# Side-chain substitutions in a minibinder for proteasome assembly chaperone 3

The target is an archaeal proteasome assembly chaperone 3, or possibly one domain of it.

Target sequence: MSRAKIIKEEIVERETTFFAVYIETKNANQLFLSEGEDKLGTLAVAIPQPQNLVGSPLSSILLGDRNMMIARALAELLAQKTKKIGLVSVFIKSVTEQEAAPILRKLMEKTLKK

Starting binder, 91 residues: NKYIKIFKELKKEAQADLKEAKEKKKGDSEDMDTLIDGFDILIAAISLHIAALEAQKEGKISYSYYDNTVSSVSNFKAHRKSLADMLDALQ

The two are predicted to dock like this:
């Protein structure tokens, strides 16, 4: 029985450091994305469509009320790329959601390459 | 608090869907396992909201994650509906 895989990554953008903590478990992948320090933010879940159905993963916000659009979008992308339930937490403080979106997507892609 | 009652009713609906999914699962099915786990995660999230609201009602905590309770009700209702639709599609 293999244990959960854990990856830590970071990226510097706009003179701010963004951190990723990524945890793979058998049934789900959890990605915590944070500005400045590792923190829990708005948490979204995405469920991949069954193999016999076409469409984007189903997403919803489980906790929190800020940055909901990017949290849902990244959870959907994570579920789509990995074909597993995706959980994404987003904590940002100095950048707008629009500014954060490309940064966090880049950080996610860097993290998933490992 | 009416939101506690609403969440409890939604939890019961999700639990019924979960039971249906487990009863309808035949053999190994990764898609059905994913749906079952999706329902389990939704039920856990609803249960957390109920527990936090009950604790807040009793003055034991202040819990910022519940500032938008109306939005959370809408989100969970839509999420449960969509999972149930996926379950129906697998049948």
């Amino acid at each position: 029985m293999s244990r959960a895989k854990i990856i830590k990554e970071e990226i510097v953008e706009r003179e701010t450091t963004f951190f990723a903590v990524y945890i793979e478990t058998k049934n789900a992948n959890q990605l915590f994305l944070s500005e400045g320090e590792d923190k829990l933010g708005t948490l979204a879940v995405a469920i991949p469509q069954p193999q016999n159905l076409v469409g984007s993963p189903l997403s919803s916000i489980l906790l929190g009320d800020r940055n909901m659009m990017i949290a849902r979008a990244l959870a959907e992308l994570l579920a789509q790329k990995t074909k597993k339930i995706g959980l994404v937490s987003v904590f940002i403080k100095s950048v707008t959601e629009q500014e954060a979106a490309p940064i966090l997507r880049k950080l996610m892609e860097k993290t998933l390459k490992k | 608090n009416k939101y506690i009652k609403i969440f409890k009713e939604l939890k019961k609906e999700a639990q019924a869907d979960l039971k249906e999914a487990k009863e309808k699962k035949k053999g190994d099915s990764e898609d059905m396992d994913t749906l079952i786990d999706g329902f389990d995660i939704l039920i856990a999230a609803i249960s957390l909201h109920i527990a936090a609201l009950e604790a807040q009602k009793e003055g034991k905590i202040s819990y910022s994650y519940y500032d938008n309770t109306v939005s959370s009700v809408s989100n969970f209702k839509a999420h449960r509906k969509s999972l149930a639709d996926m379950l129906d599609a697998l049948q």

The site centers on the target's strand residues Val45, Ile47, Leu58, Ser60, Leu62, Leu63 and Ile85, a largely hydrophobic surface bordered by loops carrying Asn27, Pro48 to Leu53, Gly64 and Asp65. The binder meets it with helices 2 and 3 and the loop between them. All structures and effects on binding here are computed, from a model's assessment of the predicted interface, rather than measured. Substitutions are always in the binder.

1. Thr34Glu + Asp37Leu + Met86Val. In helix 2, Thr34 contacts target Pro48 and Ile85, and Asp37 hydrogen-bonds to Asn27; in helix 3, Met86 lies against target Gln49, Pro50 and Leu58. Predicted binding is far weaker, and the starting design remains the parent sequence. No reliable complex emerges, so the three effects cannot be separated.

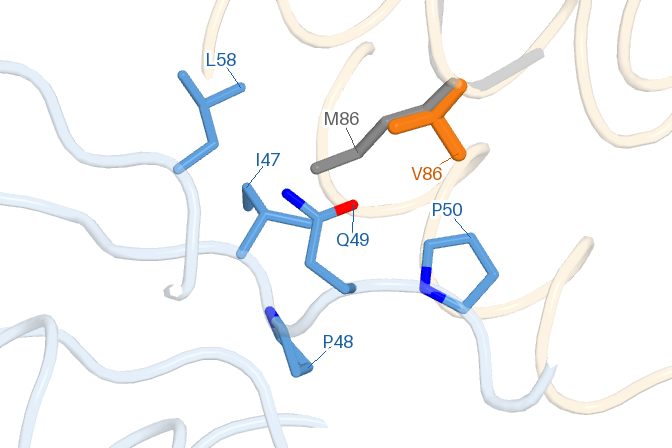
Met86Val overlaid on the parent pose near target Ile47, Pro50 and Leu58, with the old side chain gray, the new orange and target residues blue. Only one of the repeated predictions is pictured each time, with dashes for its possible hydrogen bonds; the text follows the consensus of the predictions, so the two can differ.

2. Ser62Asn changes a loop residue with no steady target contact. Predicted binding is essentially unchanged, and the substitution is not kept. Asparagine finds no partner either, while binder Asp31 and Asn68 lose their packing with target Gln51 and Asp65 at little apparent cost.

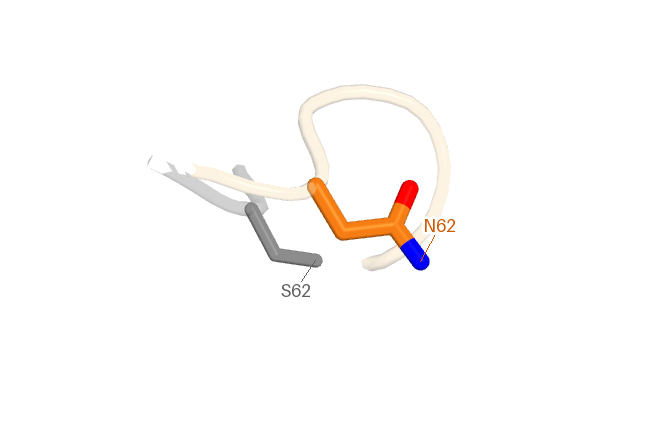
Ser62Asn, with no target residue nearby.

3. Glu30Gly + Leu48Ala + Leu83Pro. In helix 2, Glu30 grazes target Gln51 and Leu48 rests on Leu63; Leu83, in helix 3, meets target Ile47 and Leu58. The variant is dropped, with much weaker predicted binding and no dependable pose. Glycine and proline may destabilize the helices, and alanine offers less hydrophobic surface.

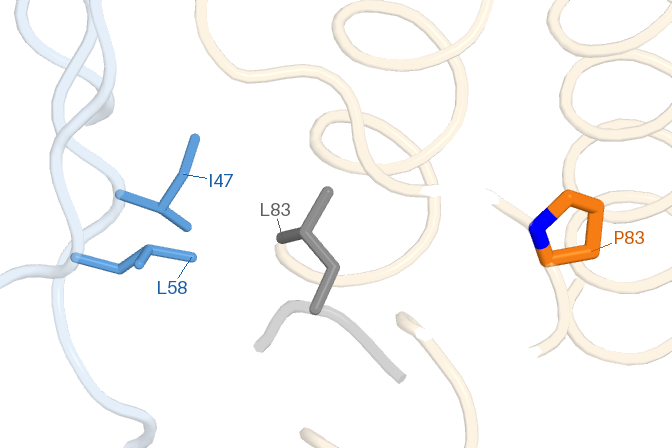
Leu83Pro overlaid on the parent pose beside target Ile47 and Leu58.

4. Asp31Leu replaces a helix 2 residue that touches target Pro50 and hydrogen-bonds to the Gln51 backbone. Predicted binding weakens sharply, so aspartate stays. The binder can no longer be placed with confidence, suggesting that this bond, which a leucine side chain cannot make, helps position it.

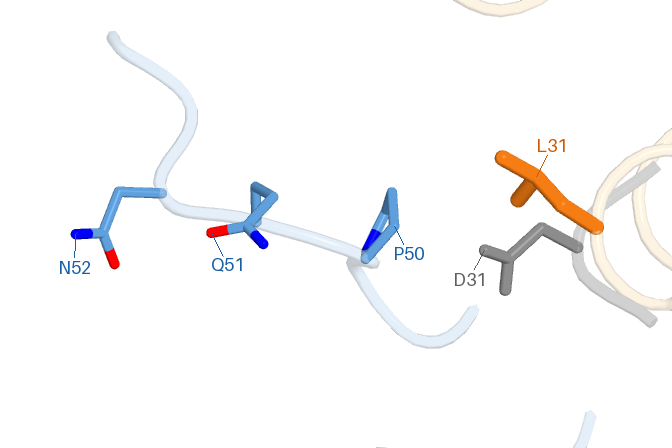
Asp31Leu near target Pro50, Gln51 and Asn52.

5. Asp67Ser + Phe76Leu. Loop residue Asp67 brushes target Asp65, and Phe76 of helix 3 sits on target Leu62. Predicted binding is stronger, and this becomes the parent sequence. Ser67 hydrogen-bonds to the target's Gly64 backbone, while Leu76 retains the Leu62 contact. Binder His79 trades target Leu58 for Val45 and a hydrogen bond to Ser60, and binder Met86 replaces Leu83 against Ile47. Relief of repulsion between aspartates, repacking, or both could be responsible.

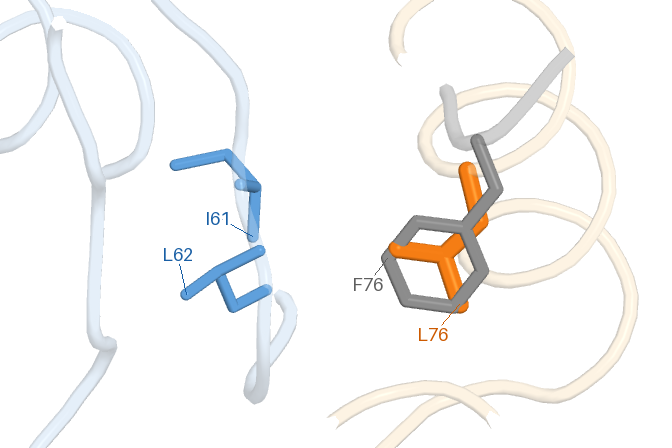
Phe76Leu beside target Ile61 and Leu62.

6. His79Phe alters the helix 3 residue now touching target Val45 and hydrogen-bonded to Ser60. The result is stronger predicted binding, and the substitution is carried forward. Phe79 spans target Val45, Ile47, Leu58, Ser60 and Leu62. Binder Ile41 also reaches Leu62, and the backbone of binder Asn75 now bonds to Ser60. The nonpolar ring probably suits this hydrophobic patch better than imidazole, especially as the serine keeps a partner.

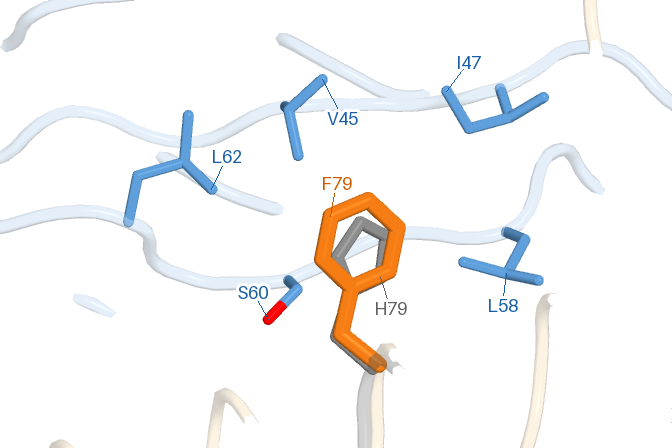
His79Phe among target Val45, Ile47, Leu58, Ser60 and Leu62.

7. Ala45Arg + Leu48Tyr + Phe79Trp. Ala45 of helix 2 lies against target Leu62, Leu48 skims Leu63, and Phe79 covers the hydrophobic patch. Binding is predicted to be far weaker, and the parent stands. No trustworthy pose results; three larger side chains, one charged, may overcrowd the interface.

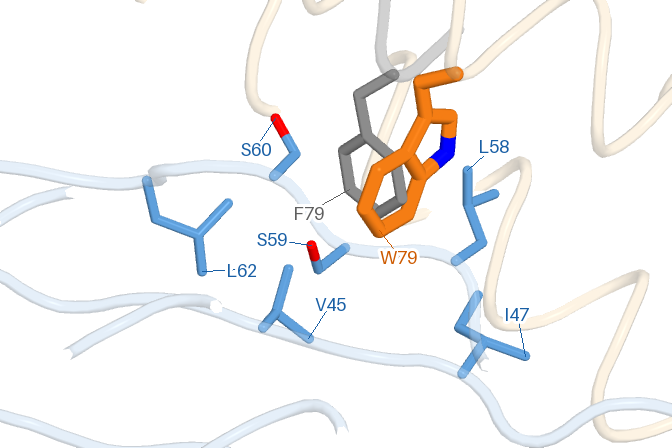
Phe79Trp among target Val45, Ile47, Leu58 and Leu62.

8. Asp31Glu + Ile41Tyr. Asp31 engages target Pro50 and Gln51, while Ile41, further along helix 2, contacts target Leu62 and Ile85. Much weaker predicted binding rules the pair out. Glu31 preserves the aspartate's contacts, whereas Tyr41 keeps Ile85, loses Leu62 and hydrogen-bonds to target Asn27. Tyrosine may fit poorly, although strain from the longer glutamate cannot be excluded.

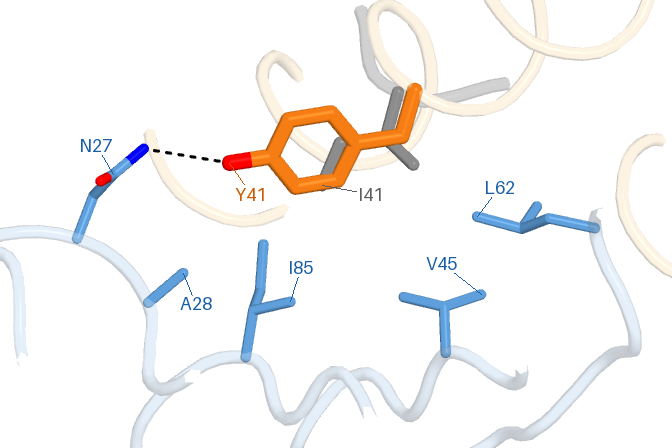
Ile41Tyr near target Asn27, Leu62 and Ile85.

9. Asn68Met + Phe79Asp + Met86Glu. Loop residue Asn68 touches target Asp65, Phe79 occupies the patch, and Met86 meets target Ile47, Gln49, Pro50 and Leu58. Predicted binding is drastically weaker, and the variant is discarded. There is no credible pose to inspect, but burying two carboxylates against nonpolar residues would probably be costly.

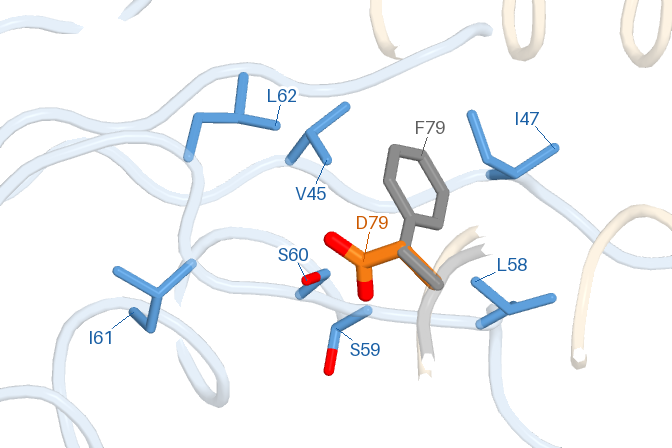
Phe79Asp overlaid on the parent pose among target Val45, Ile47, Leu58 and Leu62.

10. Tyr66Arg changes a loop residue whose backbone hydrogen-bonds to that of target Gly64. Predicted binding weakens, and tyrosine is retained. Arg66 makes no steady contact. Because the lost bond belongs to the backbone, the side chain may act indirectly, through the loop's shape.

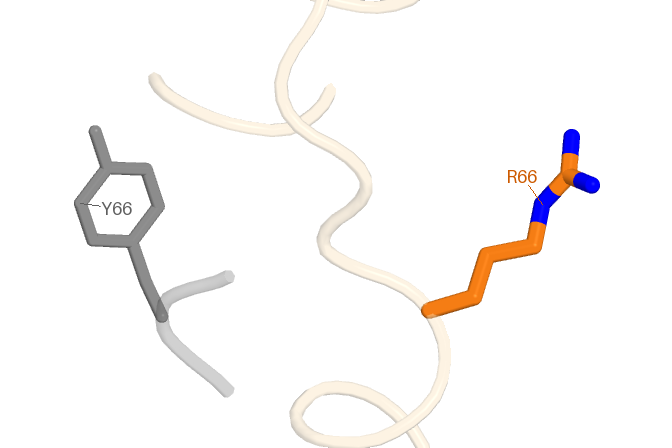
Tyr66Arg, with the parent overlaid on the variant's pose and no target residue nearby.

11. His49Ala + Ser67Glu. His49, in helix 2, hydrogen-bonds to the target's Leu62 backbone, and Ser67 now lightly touches target Leu63, Gly64 and Asp65. The pair gives far weaker predicted binding and is not kept. Neither new residue holds a contact, and binder Ala45, Asn75 and Leu76 lose their links to target Leu62 or Ser60. Removing the bond and adding an acid near Asp65 may both loosen this region.

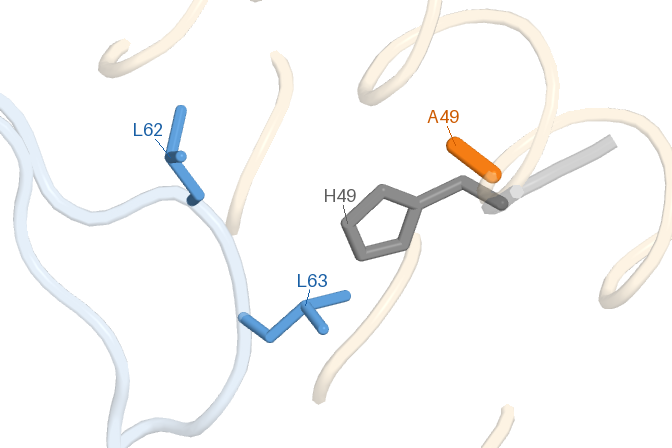
His49Ala beside target Leu62 and Leu63.

12. Ala45Gly + Ala89Glu + Leu90Tyr. Ala45 contacts target Leu62; near the end of helix 3, Ala89 grazes target Leu53 and Leu90 rests on Pro50. Predicted binding is much weaker, leaving the parent in place. Glu89 still grazes Leu53, but Gly45 and Tyr90 lack steady contacts. Losing two hydrophobic contacts is a plausible cause.

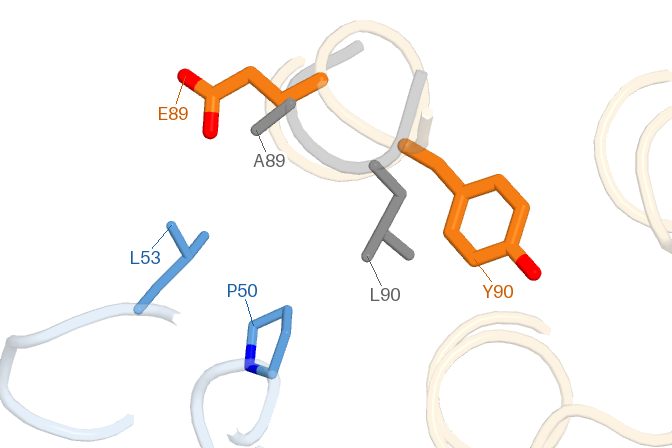
Leu90Tyr and Ala89Glu near target Pro50 and Leu53.

13. Asn68Ser + Ser71Lys + Ser82Gly. Asn68 lies against target Asp65; in helix 3, Ser71 brushes that aspartate and Ser82 contacts target Leu58. Predicted binding strengthens, and all three enter the parent sequence. Ser68 keeps the Asp65 contact and adds a hydrogen bond from its own backbone, while Lys71 lightly touches target Asp65 and Met68. Gly82 only skims Leu58, against which binder Leu83 now settles. The new bond, charge attraction and repacking could each contribute.

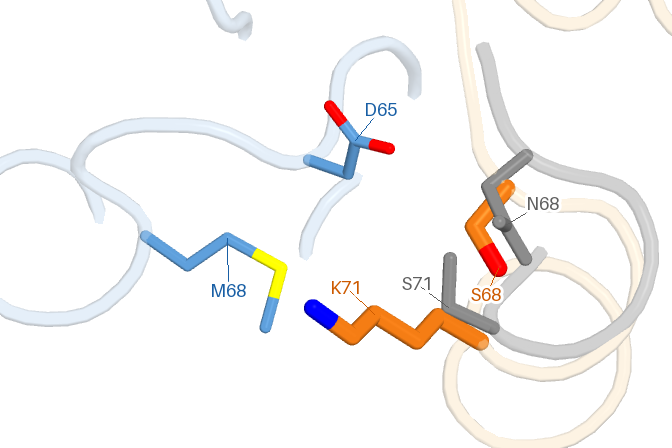
Asn68Ser and Ser71Lys near target Asp65 and Met68.

14. Gly38Ala + Lys57Leu. Both lie in helix 2, where Gly38 grazes target Ile47 and Ile85 and Lys57 has no steady partner. Predicted binding holds level, and neither is adopted. Ala38 packs against Ile47, perhaps offsetting the loss of the backbone hydrogen bonds from binder Tyr66 and Ser68.

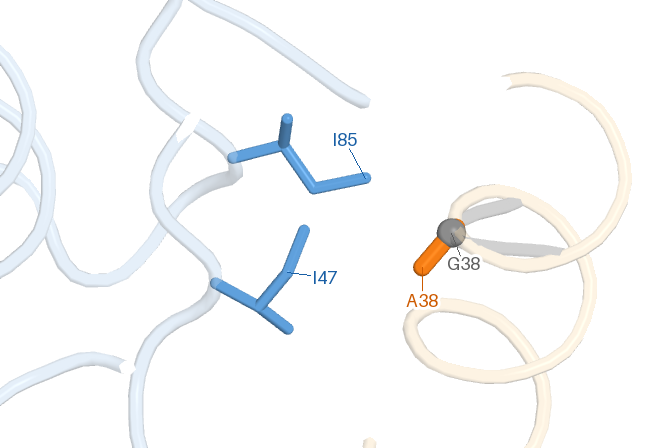
Gly38Ala near target Ile47 and Ile85.

15. Gln56Glu + Ser74Lys changes residues in helices 2 and 3 that lack steady target contacts. Predicted binding is about the same, so the parent stays. Neither new residue engages the target. The backbone bonds from binder Tyr66 and Ser68 again disappear, suggesting that they are dispensable and that bond loss alone does not explain Tyr66Arg.

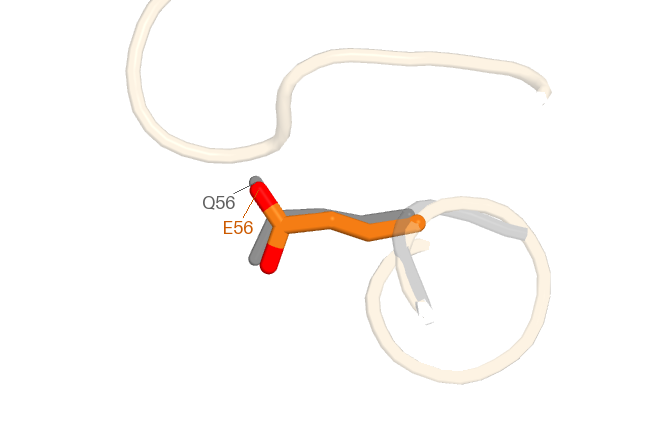
Gln56Glu, with no target residue nearby.

16. His49Met replaces the histidine bonded to the target's Leu62 backbone. Weaker predicted binding follows, and histidine is kept. Met49 has no steady contact, binder Ala45 leaves Leu62, and the Tyr66 and Ser68 backbone bonds are lost. The histidine's hydrogen bond seems to hold helix 2 against the strand.

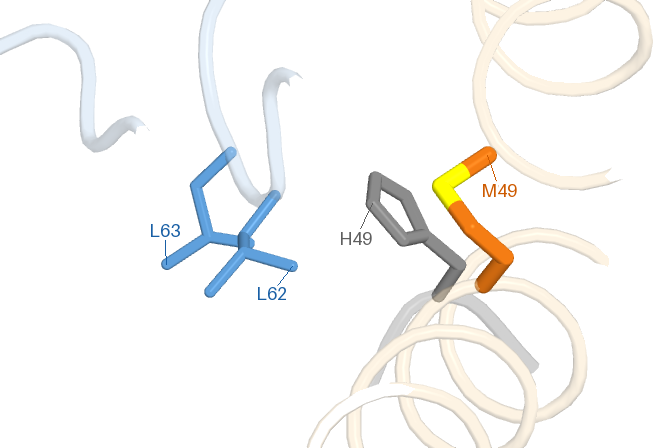
His49Met beside target Leu62 and Leu63.

17. Leu18Ala + Gly38Ala + Asp40Asn. Leu18 in helix 1 and Asp40 in helix 2 have no steady target partners, while Gly38 skims target Ile47 and Ile85. Predicted binding scarcely moves, and the parent is retained. Ala38 again meets Ile47, the other two remain unengaged, and binder Asp37 loses its packing with Asn27 and Tyr66 its bond to Gly64. The added methyl group brings no evident net benefit in either combination.

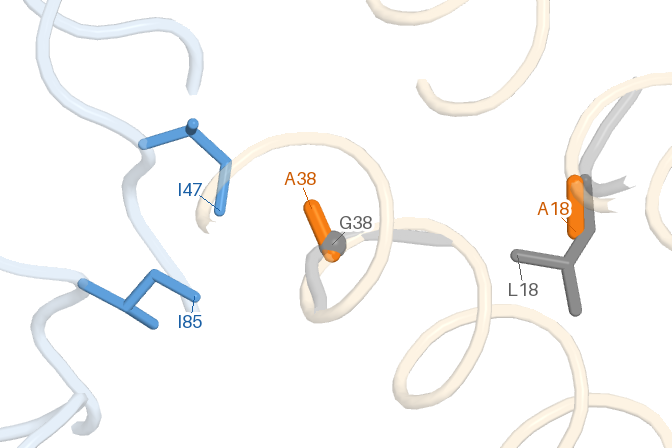
Gly38Ala and Leu18Ala, shown with target Ile47 and Ile85.

18. His49Phe + Ser68His. His49 bonds to the target's Leu62 backbone, and Ser68 touches and bonds to target Asp65. The variant is predicted to bind more weakly and is set aside. Phe49 rests on target Leu63, His68 only brushes Gly64 and Asp65, and binder Ala45 and Tyr66 lose their contacts. Nonpolar packing may not replace the His49 bond, though His68 could share the blame.

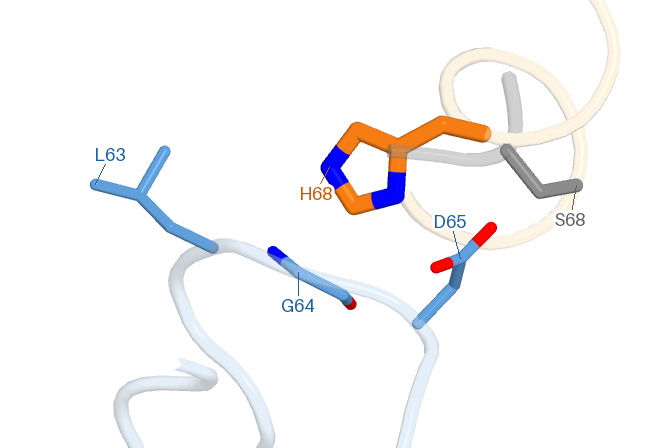
Ser68His near target Leu63, Gly64 and Asp65.

The best design overall is variant 13, carrying Asp67Ser + Asn68Ser + Ser71Lys + Phe76Leu + His79Phe + Ser82Gly. Its predicted binding is far stronger than the starting design's, and its interface is modelled with confidence.

Final sequence: NKYIKIFKELKKEAQADLKEAKEKKKGDSEDMDTLIDGFDILIAAISLHIAALEAQKEGKISYSYYSSTVKSVSNLKAFRKGLADMLDALQ

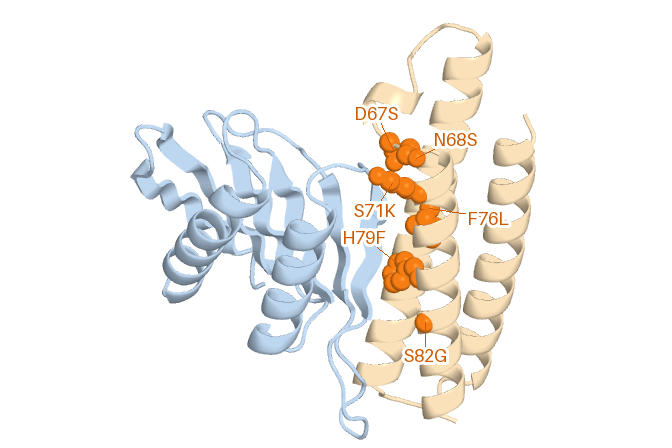
The final complex, with the target pale blue, the binder pale orange and substituted side chains as orange spheres.

The predictions favor a binder with a hydrophobic center and well-placed polar edges. Phenylalanine at binder position 79, the only gain isolated by a single substitution, covers the target's strand patch. Binder Ile41, Ala45, Leu48, Leu76, Leu83, Met86 and Leu90 extend the nonpolar face, although their individual contributions are unresolved.

At the edges, the predictions favor binder Asp31 and His49, which hydrogen-bond to the target backbone at Gln51 and Leu62; binder Asp37 also pairs with target Asn27. They favor keeping Tyr66 and, on evidence from combined substitutions, serines at 67 and 68 with lysine at 71 near target Asp65. They disfavor nonpolar replacements at 31 or 49, and combinations that put acids against the hydrophobic patch or Asp65, crowd the center with larger side chains, or introduce proline into helix 3.